A tryptophan on a helix, flanked by histidines and close to a loop bearing acidic residues, marked the site addressed in this study. The target was a putative peptidoglycan binding protein from Actinomycetes, possibly a single domain of it, and the binder was a nanobody of 121 residues. All structures and binding outcomes described here were computational estimates, and none was measured.

Target sequence: MAAALNLGTSGPAEANTHVGVLGDCYGCINHGHGVWCVQHMLNVLGYHAGAEDSLFGPKTSDAVRLFQQDNVNGRPDGFVGPVTGTILLDTWQDTGHNNGWGGYCGKYLPTTHN

Starting nanobody: QVQLVETGGGSVQAGDSLTLSCAASERIDSFTIMGWYRQVPGKEREPVAALIITIDDTNYADSVEGRFTISRDNAKNTMYLRMSSLKPEDTAVYYCAAELRTRSGEYYEYWGQGTQVTVSS

In silico complex, binder last:
Amino acid sequence: MAAALNLGTSGPAEANTHVGVLGDCYGCINHGHGVWCVQHMLNVLGYHAGAEDSLFGPKTSDAVRLFQQDNVNGRPDGFVGPVTGTILLDTWQDTGHNNGWGGYCGKYLPTTHN
Amino acid sequence: QVQLVETGGGSVQAGDSLTLSCAASERIDSFTIMGWYRQVPGKEREPVAALIITIDDTNYADSVEGRFTISRDNAKNTMYLRMSSLKPEDTAVYYCAAELRTRSGEYYEYWGQGTQVTVSS
Repeated sequence: MAAALNLGTSGPAEANTHVGVLGDCYGCINHGHGVWCVQHMLNVLGYHAGAEDSLFGPKTSDAVRLFQQDNVNGRPDGFVGPVTGTILLDTWQDTGHNNGWGGYCGKYLPTTHN
Repeated sequence: QVQLVETGGGSVQAGDSLTLSCAASERIDSFTIMGWYRQVPGKEREPVAALIITIDDTNYADSVEGRFTISRDNAKNTMYLRMSSLKPEDTAVYYCAAELRTRSGEYYEYWGQGTQVTVSS
């Protein structure tokens, strides 16, 4: 329903600069709540990230690249680092969805600020 | 159309327990995520607990961790929030919410009407 008028201190509590890069790459986080959040958000946004199983696979990587092509400056790499994570949360919030910066997913995605 | 109906709210004293129920008109397994949110007048609605259906896992806001438990009974199409060790700052209108993805890939968000929880010191 309608959001409250006062957002308070939602930014720093939702930001997470210590969350590692999500992806199927060497040293990346490839499972868990952050991956579920990427899959869910991309599916809702129309990028077809595959099953929302919290396992970062080829469909999830492809969906991240398509999202990056549309929304993120630079070369799409299919990984969710701090820049992609921030833009995904901003896009999610701007389209009126819950579970973004002030919700469940804000603490599980890498972002450019804490 | 999905309907969510909260029950179980009321007035209690600090330290008491209370269990909220959210009866859904659909099977719990048809949702992607369900959860409880709360709102204090003049403040933004905030998440309390989430049931991430597709991976069968749960999450809690830091302020309620260890005191609140989200659960479900699939046979009754009902989600619960058991609230223990209640504090005056838990006073709010509590809403259940659920997200459903249609077979065409459309996303719909459903909310209950809300139930008041008041915790007196």

Residues were numbered sequentially along each chain, without an antibody numbering scheme. In the starting model the tryptophan, target W36, lay against nanobody I33 in CDR1 and I52 and I55 in CDR2, and formed a hydrogen bond with nanobody T54. CDR3 reached target H40, V44 and N98, while framework residues met target N99, G102, G103 and K107. Every substitution was made in the nanobody, and each mutant was compared with the template, meaning the best design up to that point.

## Mutant 1: Y107K and E109S

The CDR3 substitutions Y107K and E109S were together predicted to diminish binding greatly. In the template, Y107 rested against target V44, and E109 lay against target N98 and hydrogen-bonded to it. Lysine brought a charge to a nonpolar contact and serine shortened the reach of position 109, so either could have contributed. The mutant could not be placed reliably on the target.

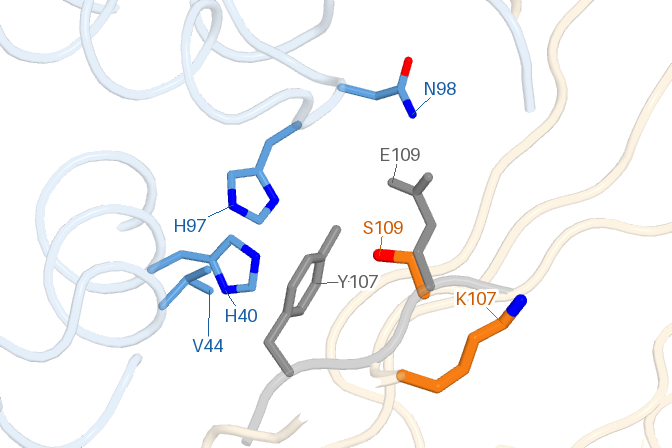
Y107K and E109S laid onto the template's pose near target H40, V44, H97 and N98, with old side chains in gray, new ones in orange and target residues in blue. Only one of the repeated predictions is pictured each time, with dashes for its possible hydrogen bonds; the text goes by what most predictions agree on, which may be fewer bonds.

## Mutant 2: Y107K

Y107K on its own was also predicted to diminish binding greatly. Again no dependable pose emerged, although E109 had been retained. Replacing the tyrosine was therefore enough to cause a large loss, plausibly because a flexible, charged lysine could not cover target V44 as an aromatic ring did.

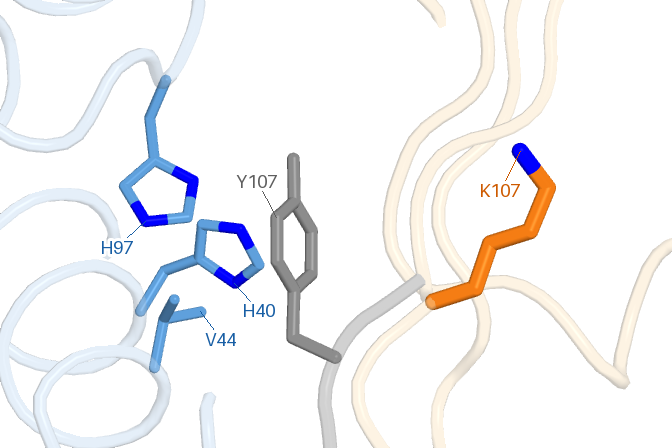
Y107K laid onto the template's pose beside target H40, V44 and H97.

## Mutant 3: I33F and E109N

Combining I33F in CDR1 with E109N in CDR3 was predicted to diminish binding. The template used I33 to contact target W36 and E109 to engage target N98, but the mutant's placement was too uncertain to show what replaced these interactions. Phenylalanine may have crowded the tryptophan, or the shorter, neutral asparagine may have been a poorer partner for target N98.

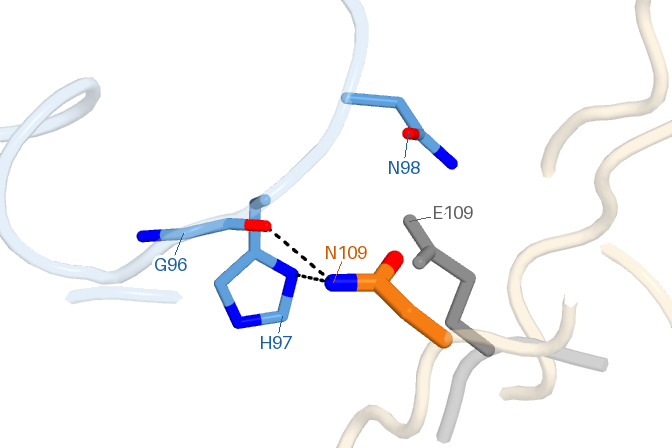
E109N with target G96, H97 and N98.

## Mutant 4: I33L

The single substitution I33L was predicted to diminish binding, and it left the pose uncertain. Leucine matches isoleucine in size and hydrophobicity but branches one carbon farther from the backbone. The result suggested that shape mattered in the contact with target W36, and that nonpolar character alone was insufficient.

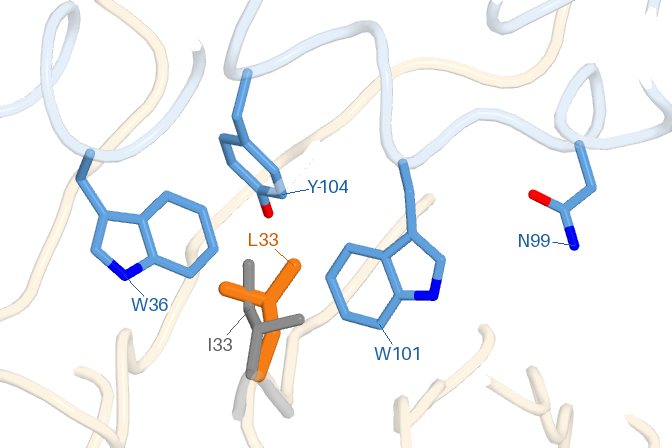
I33L with target W36, N99, W101 and Y104.

## Mutant 5: T54K and Y107M

When T54K in CDR2 was paired with Y107M, binding was predicted to diminish sharply. Nanobody T54 had formed hydrogen bonds with target W36 and the backbone of target E52, a short-range arrangement that a long lysine would be unlikely to reproduce. Methionine offered a nonpolar surface to target V44 but lacked the tyrosine's ring and hydroxyl. No trustworthy pose was obtained, and the two effects could not be separated.

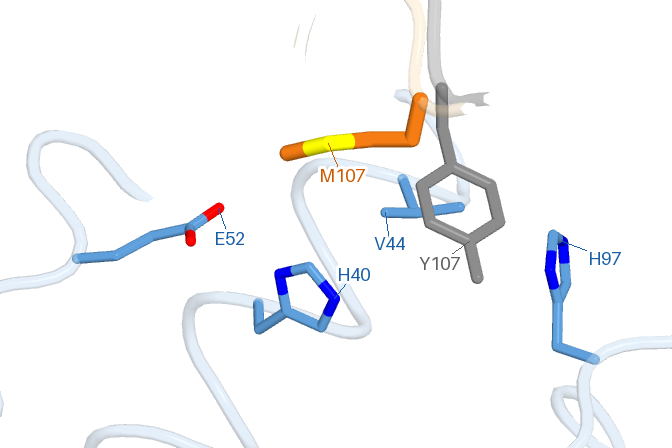
Y107M with target H40, V44, E52 and H97.

## Mutant 6: I33M and R101L

I33M together with R101L in CDR3 was predicted to leave binding essentially unchanged. Nanobody R101 had only grazed target N43 and E52, whereas leucine settled against target H40, N43 and V44. Methionine at position 33 contacted target N99 in place of W36. Nanobody D57 moved against target H33, while T54 lost its hydrogen bond to the backbone of target E52. Gains and losses may have cancelled, and the starting design remained the template.

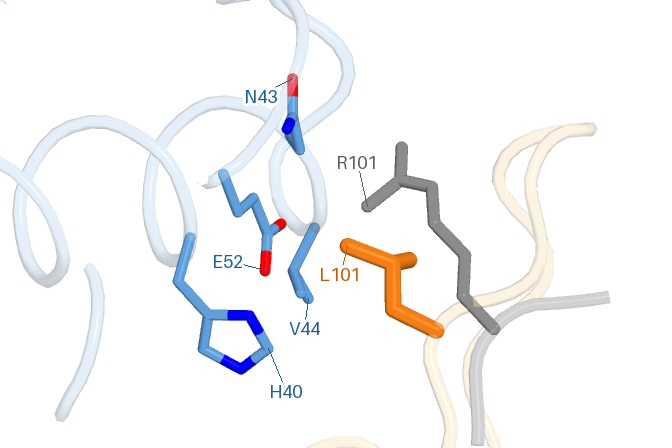
R101L with target H40, N43, V44 and E52.

## Mutant 7: E99D

Shortening an acidic CDR3 side chain through E99D was predicted to boost binding. Aspartate kept the glutamate's hydrogen bond to target H40 and also nestled against that histidine, while nanobody E109 gained a hydrogen bond to target H97. The shorter side chain seemed to allow a closer fit in this setting without giving up the carboxylate. This mutant became the template.

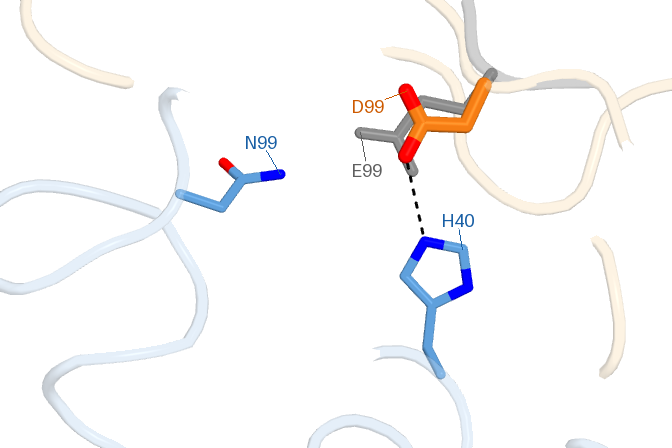
E99D with target H40 and N99.

## Mutant 8: T32Q and S104G

T32Q in CDR1 and S104G in CDR3 were jointly predicted to boost binding. The threonine had made only marginal contact with target W36, H40 and E52, but the longer glutamine lay against H40 and hydrogen-bonded to E52. Nanobody Y107 also gained a hydrogen bond to target N43. Neither serine nor glycine at position 104 touched the target consistently. The glutamine offered the more visible explanation, although glycine could have helped by changing the loop's conformation. Both substitutions were carried forward.

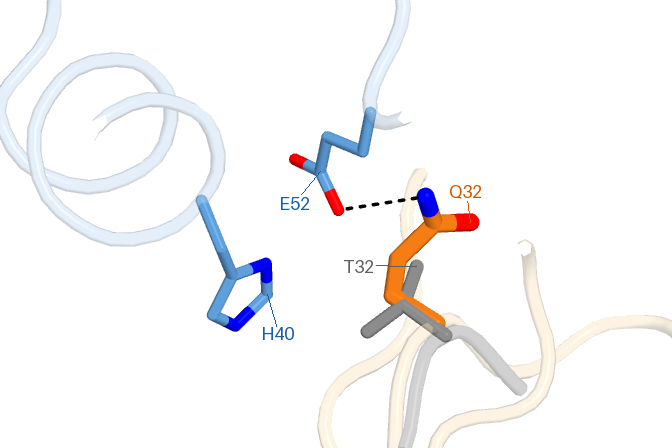
T32Q with target H40 and E52.

## Mutant 9: A50F and D99E

A50F in CDR2, combined with the reversion D99E, was predicted to boost binding greatly. Alanine had made no lasting contact, whereas phenylalanine reached target N99. The restored glutamate kept the hydrogen bond to target H40 but gave up the aspartate's close packing. Nanobody Q32 also lost its contact with target H40, Y37 its hydrogen bond to target N99, and P47 its contact with target G102.

The ring may have filled space left empty by alanine, but the contacts did not fully explain so large a gain, and neither substitution was tested alone on this template. Both entered the new template.

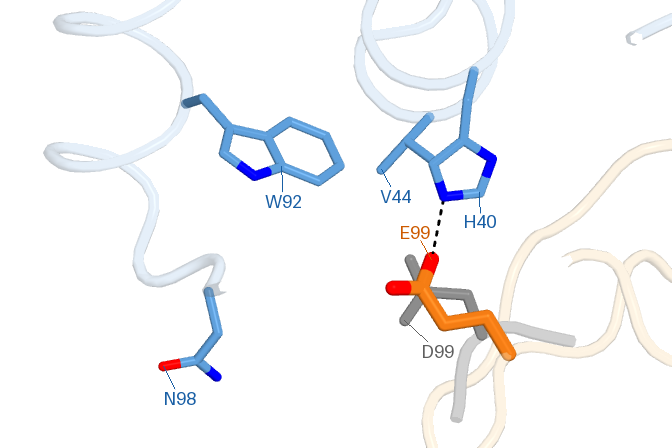
D99E with target H40, V44, W92 and N98.

## Mutant 10: E99D and R101D

Introducing E99D and R101D together was predicted to diminish binding markedly. Nanobody D99 again hydrogen-bonded to target H40 and lay against it, and the contacts that nanobody Q32, Y37 and P47 had lost in mutant 9 returned. However, D101 made no persistent contact where arginine had brushed target N43 and G50, and nanobody Y107 no longer lay against target E52.

Because E99D had been favorable earlier, one possible cause was the charge reversal at position 101, near the target's acidic loop. Aspartate at position 99 might also have suited the F50 template less well. The template was retained.

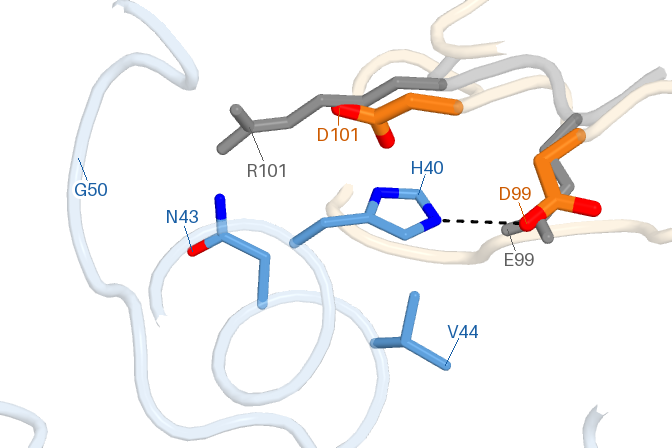
E99D and R101D with target H40, N43, V44 and G50.

## Mutant 11: E109F

E109F alone was predicted to diminish binding greatly. In this template the glutamate only skimmed target N98, and phenylalanine found no stable partner. So small a change in contacts did not account for the result, although the loss of charge or an effect on the shape of CDR3 might have been involved.

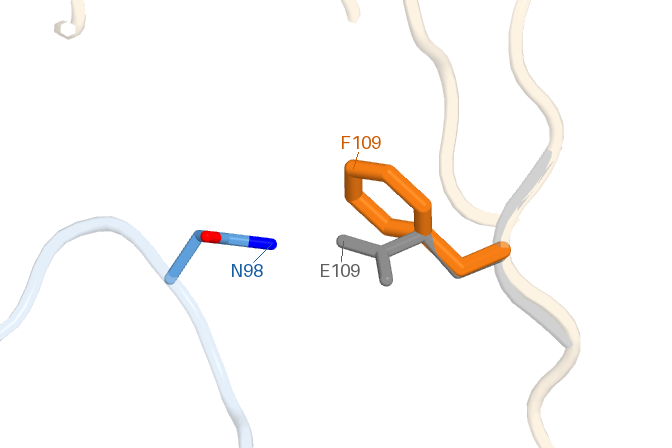
E109F with target N98.

## Mutant 12: T58A and Y107I

With T58A in CDR2 and Y107I in CDR3, binding was predicted to diminish steeply. T58 had only a glancing contact with target H33. Nanobody Y107, by contrast, now lay across target H40, N43, V44 and E52 and hydrogen-bonded to E52. Isoleucine could neither span that surface nor form the bond, making it the likelier cause, though the mutant gave no reliable pose with which to check this.

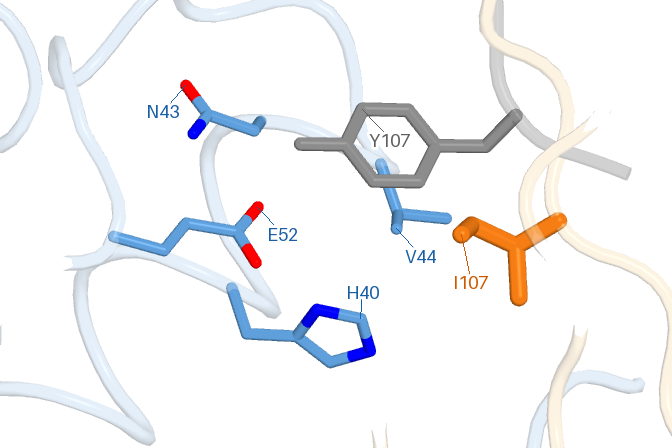
Y107I with target H40, N43, V44 and E52.

## Mutant 13: I33T and Y107A

The pair I33T and Y107A was predicted to diminish binding severely. Threonine preserved the branching of isoleucine but put a hydroxyl where the template met the rings of target W36 and Y104. Alanine removed nearly all of the side chain that had covered target H40, N43, V44 and E52. Both patches were probably compromised, and the complex could not be modelled with confidence.

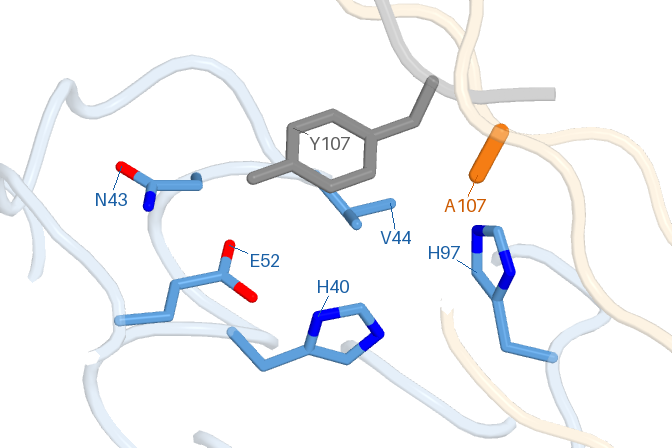
Y107A with target H40, N43, V44, E52 and H97.

## Mutant 14: F50A and T54G

Trimming two CDR2 side chains, through F50A and T54G, was predicted to diminish binding greatly. Glycine lost the threonine's hydrogen bonds to target W36 and the E52 backbone, along with its packing against E52. The pose shifted, and A50 met target Y104, whereas F50 had met target N99.

Nanobody I33 exchanged target Y104 for W101, Q32 lost its hydrogen bond to target E52, and Y37 left target N98. New contacts from nanobody P47 to target Y104 and from N59 to target Y108 evidently did not compensate. F50, T54 or both may have held the original orientation.

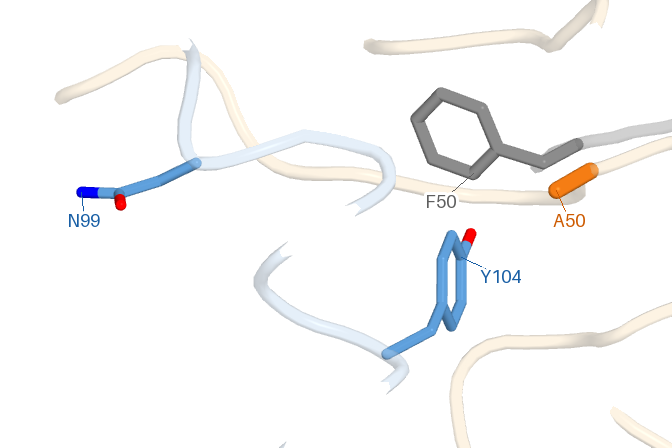
F50A with target N99 and Y104.

## Mutant 15: D57T and E99N

Replacing two acidic residues, through D57T in CDR2 and E99N in CDR3, was predicted to diminish binding substantially. Each carboxylate had hydrogen-bonded to a target histidine, D57 to H33 and E99 to H40. Threonine and asparagine can also form hydrogen bonds, so the result hinted that charge or geometry mattered in at least one pairing. The mutant's pose remained unresolved.

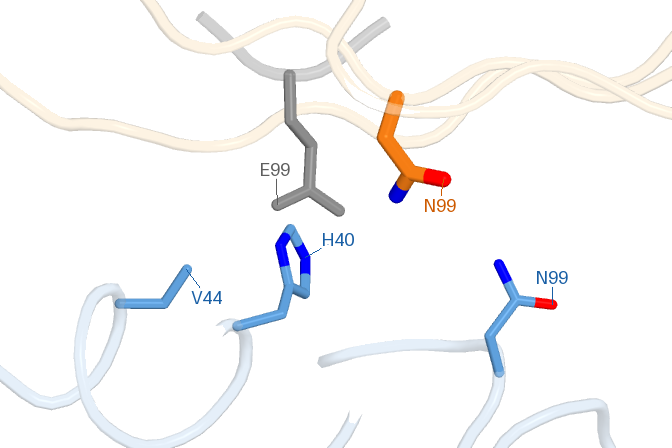
E99N with target H40, V44 and N99.

## Mutant 16: Y107L

Y107L by itself was predicted to diminish binding greatly. Leucine kept the contact with target V44 and reached W92 and H97, but it lost target H40, N43 and E52, including the hydrogen bond. Nanobody Q32 traded its bond to target E52 for contact with H40, Y37 traded target N98 for a hydrogen bond to N99, and F50 moved from target N99 to Y104.

A hydrophobic contact with the valine was thus insufficient. The tyrosine probably suited this partly polar surface because it combined a broad ring with a hydroxyl.

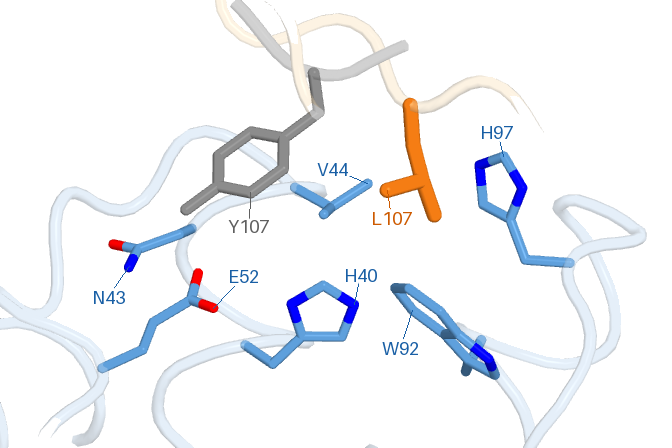
Y107L with target H40, N43, V44, E52, W92 and H97.

## Mutant 17: I33M and E109D

I33M combined with E109D was predicted to diminish binding strongly. Methionine retained target W36 and Y104 and added W101, while aspartate replaced a faint contact with target N98 by hydrogen bonds to H97 and W101. Nanobody Y37 gained a hydrogen bond to the backbone of target G100, and F50 reached target Y104.

The pose shifted, however, and nanobody Y107 lost its packing against target E52. The new contacts may have come at the cost of a better overall orientation. I33M had been part of a neutral pair on an earlier template, but that did not establish which substitution was responsible here.

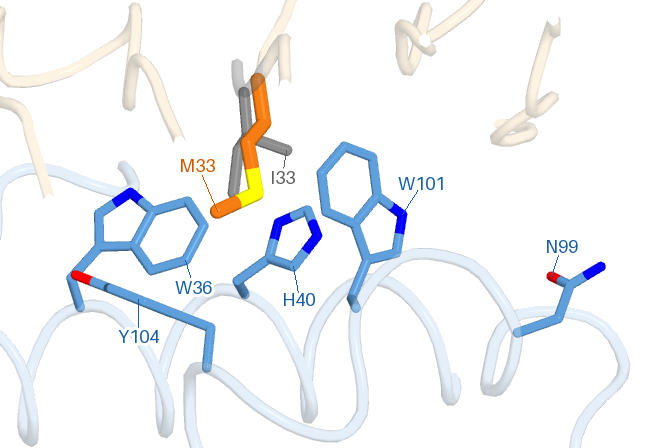
I33M with target W36, H40, N99, W101 and Y104.

## The final design and the target's preferences

Mutant 9 was the best design overall. It differed from the starting nanobody by T32Q, A50F and S104G, with position 99 restored to glutamate. Its interface was modelled with confidence, and its predicted binding was far stronger than that of the start.

Final nanobody: QVQLVETGGGSVQAGDSLTLSCAASERIDSFQIMGWYRQVPGKEREPVAFLIITIDDTNYADSVEGRFTISRDNAKNTMYLRMSSLKPEDTAVYYCAAELRTRGGEYYEYWGQGTQVTVSS

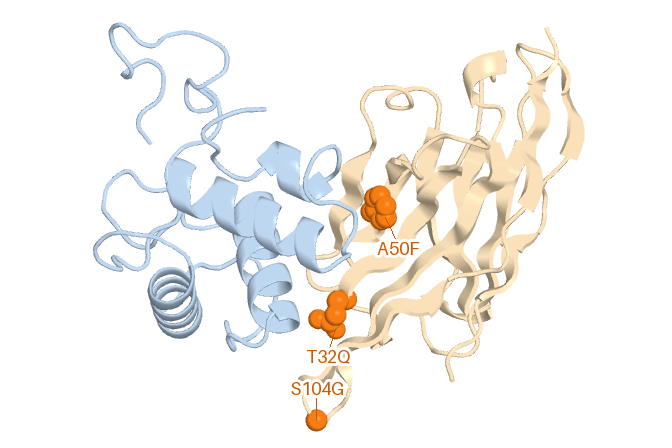
The whole final complex, with the target in pale blue, the nanobody in pale orange and side chains that differ from the start as orange spheres.

The predictions favored branched nonpolar side chains around the target's aromatic residues, with nanobody I33 and I52 against target W36 and Y104, and I55 against target W36, D53 and S54. At position 33, even leucine was disfavored. The clearest preference was for tyrosine at nanobody position 107, spanning target H40, N43, V44 and E52, since every mutant that replaced it was predicted to bind far more weakly.

The favored polar pattern placed an acidic residue opposite each of two target histidines, with nanobody D57 facing H33 and glutamate or aspartate at position 99 facing H40, depending on the template. Nanobody T54 hydrogen-bonded to target W36 and the E52 backbone, Q32 reached target E52, and F50 covered target N99, although these residues were changed only in pairs. Framework contacts completed the modelled interface, including a backbone hydrogen bond from nanobody Y60 and a salt bridge from D62, both to target K107.

The predictions argued against phenylalanine in place of nanobody E109 and, less directly, against an acidic residue at nanobody position 101 or the removal of side chains at positions 50 and 54. They also disfavored mutants that gained new contacts while shifting the pose or loosening the hold of nanobody Y107 on target E52.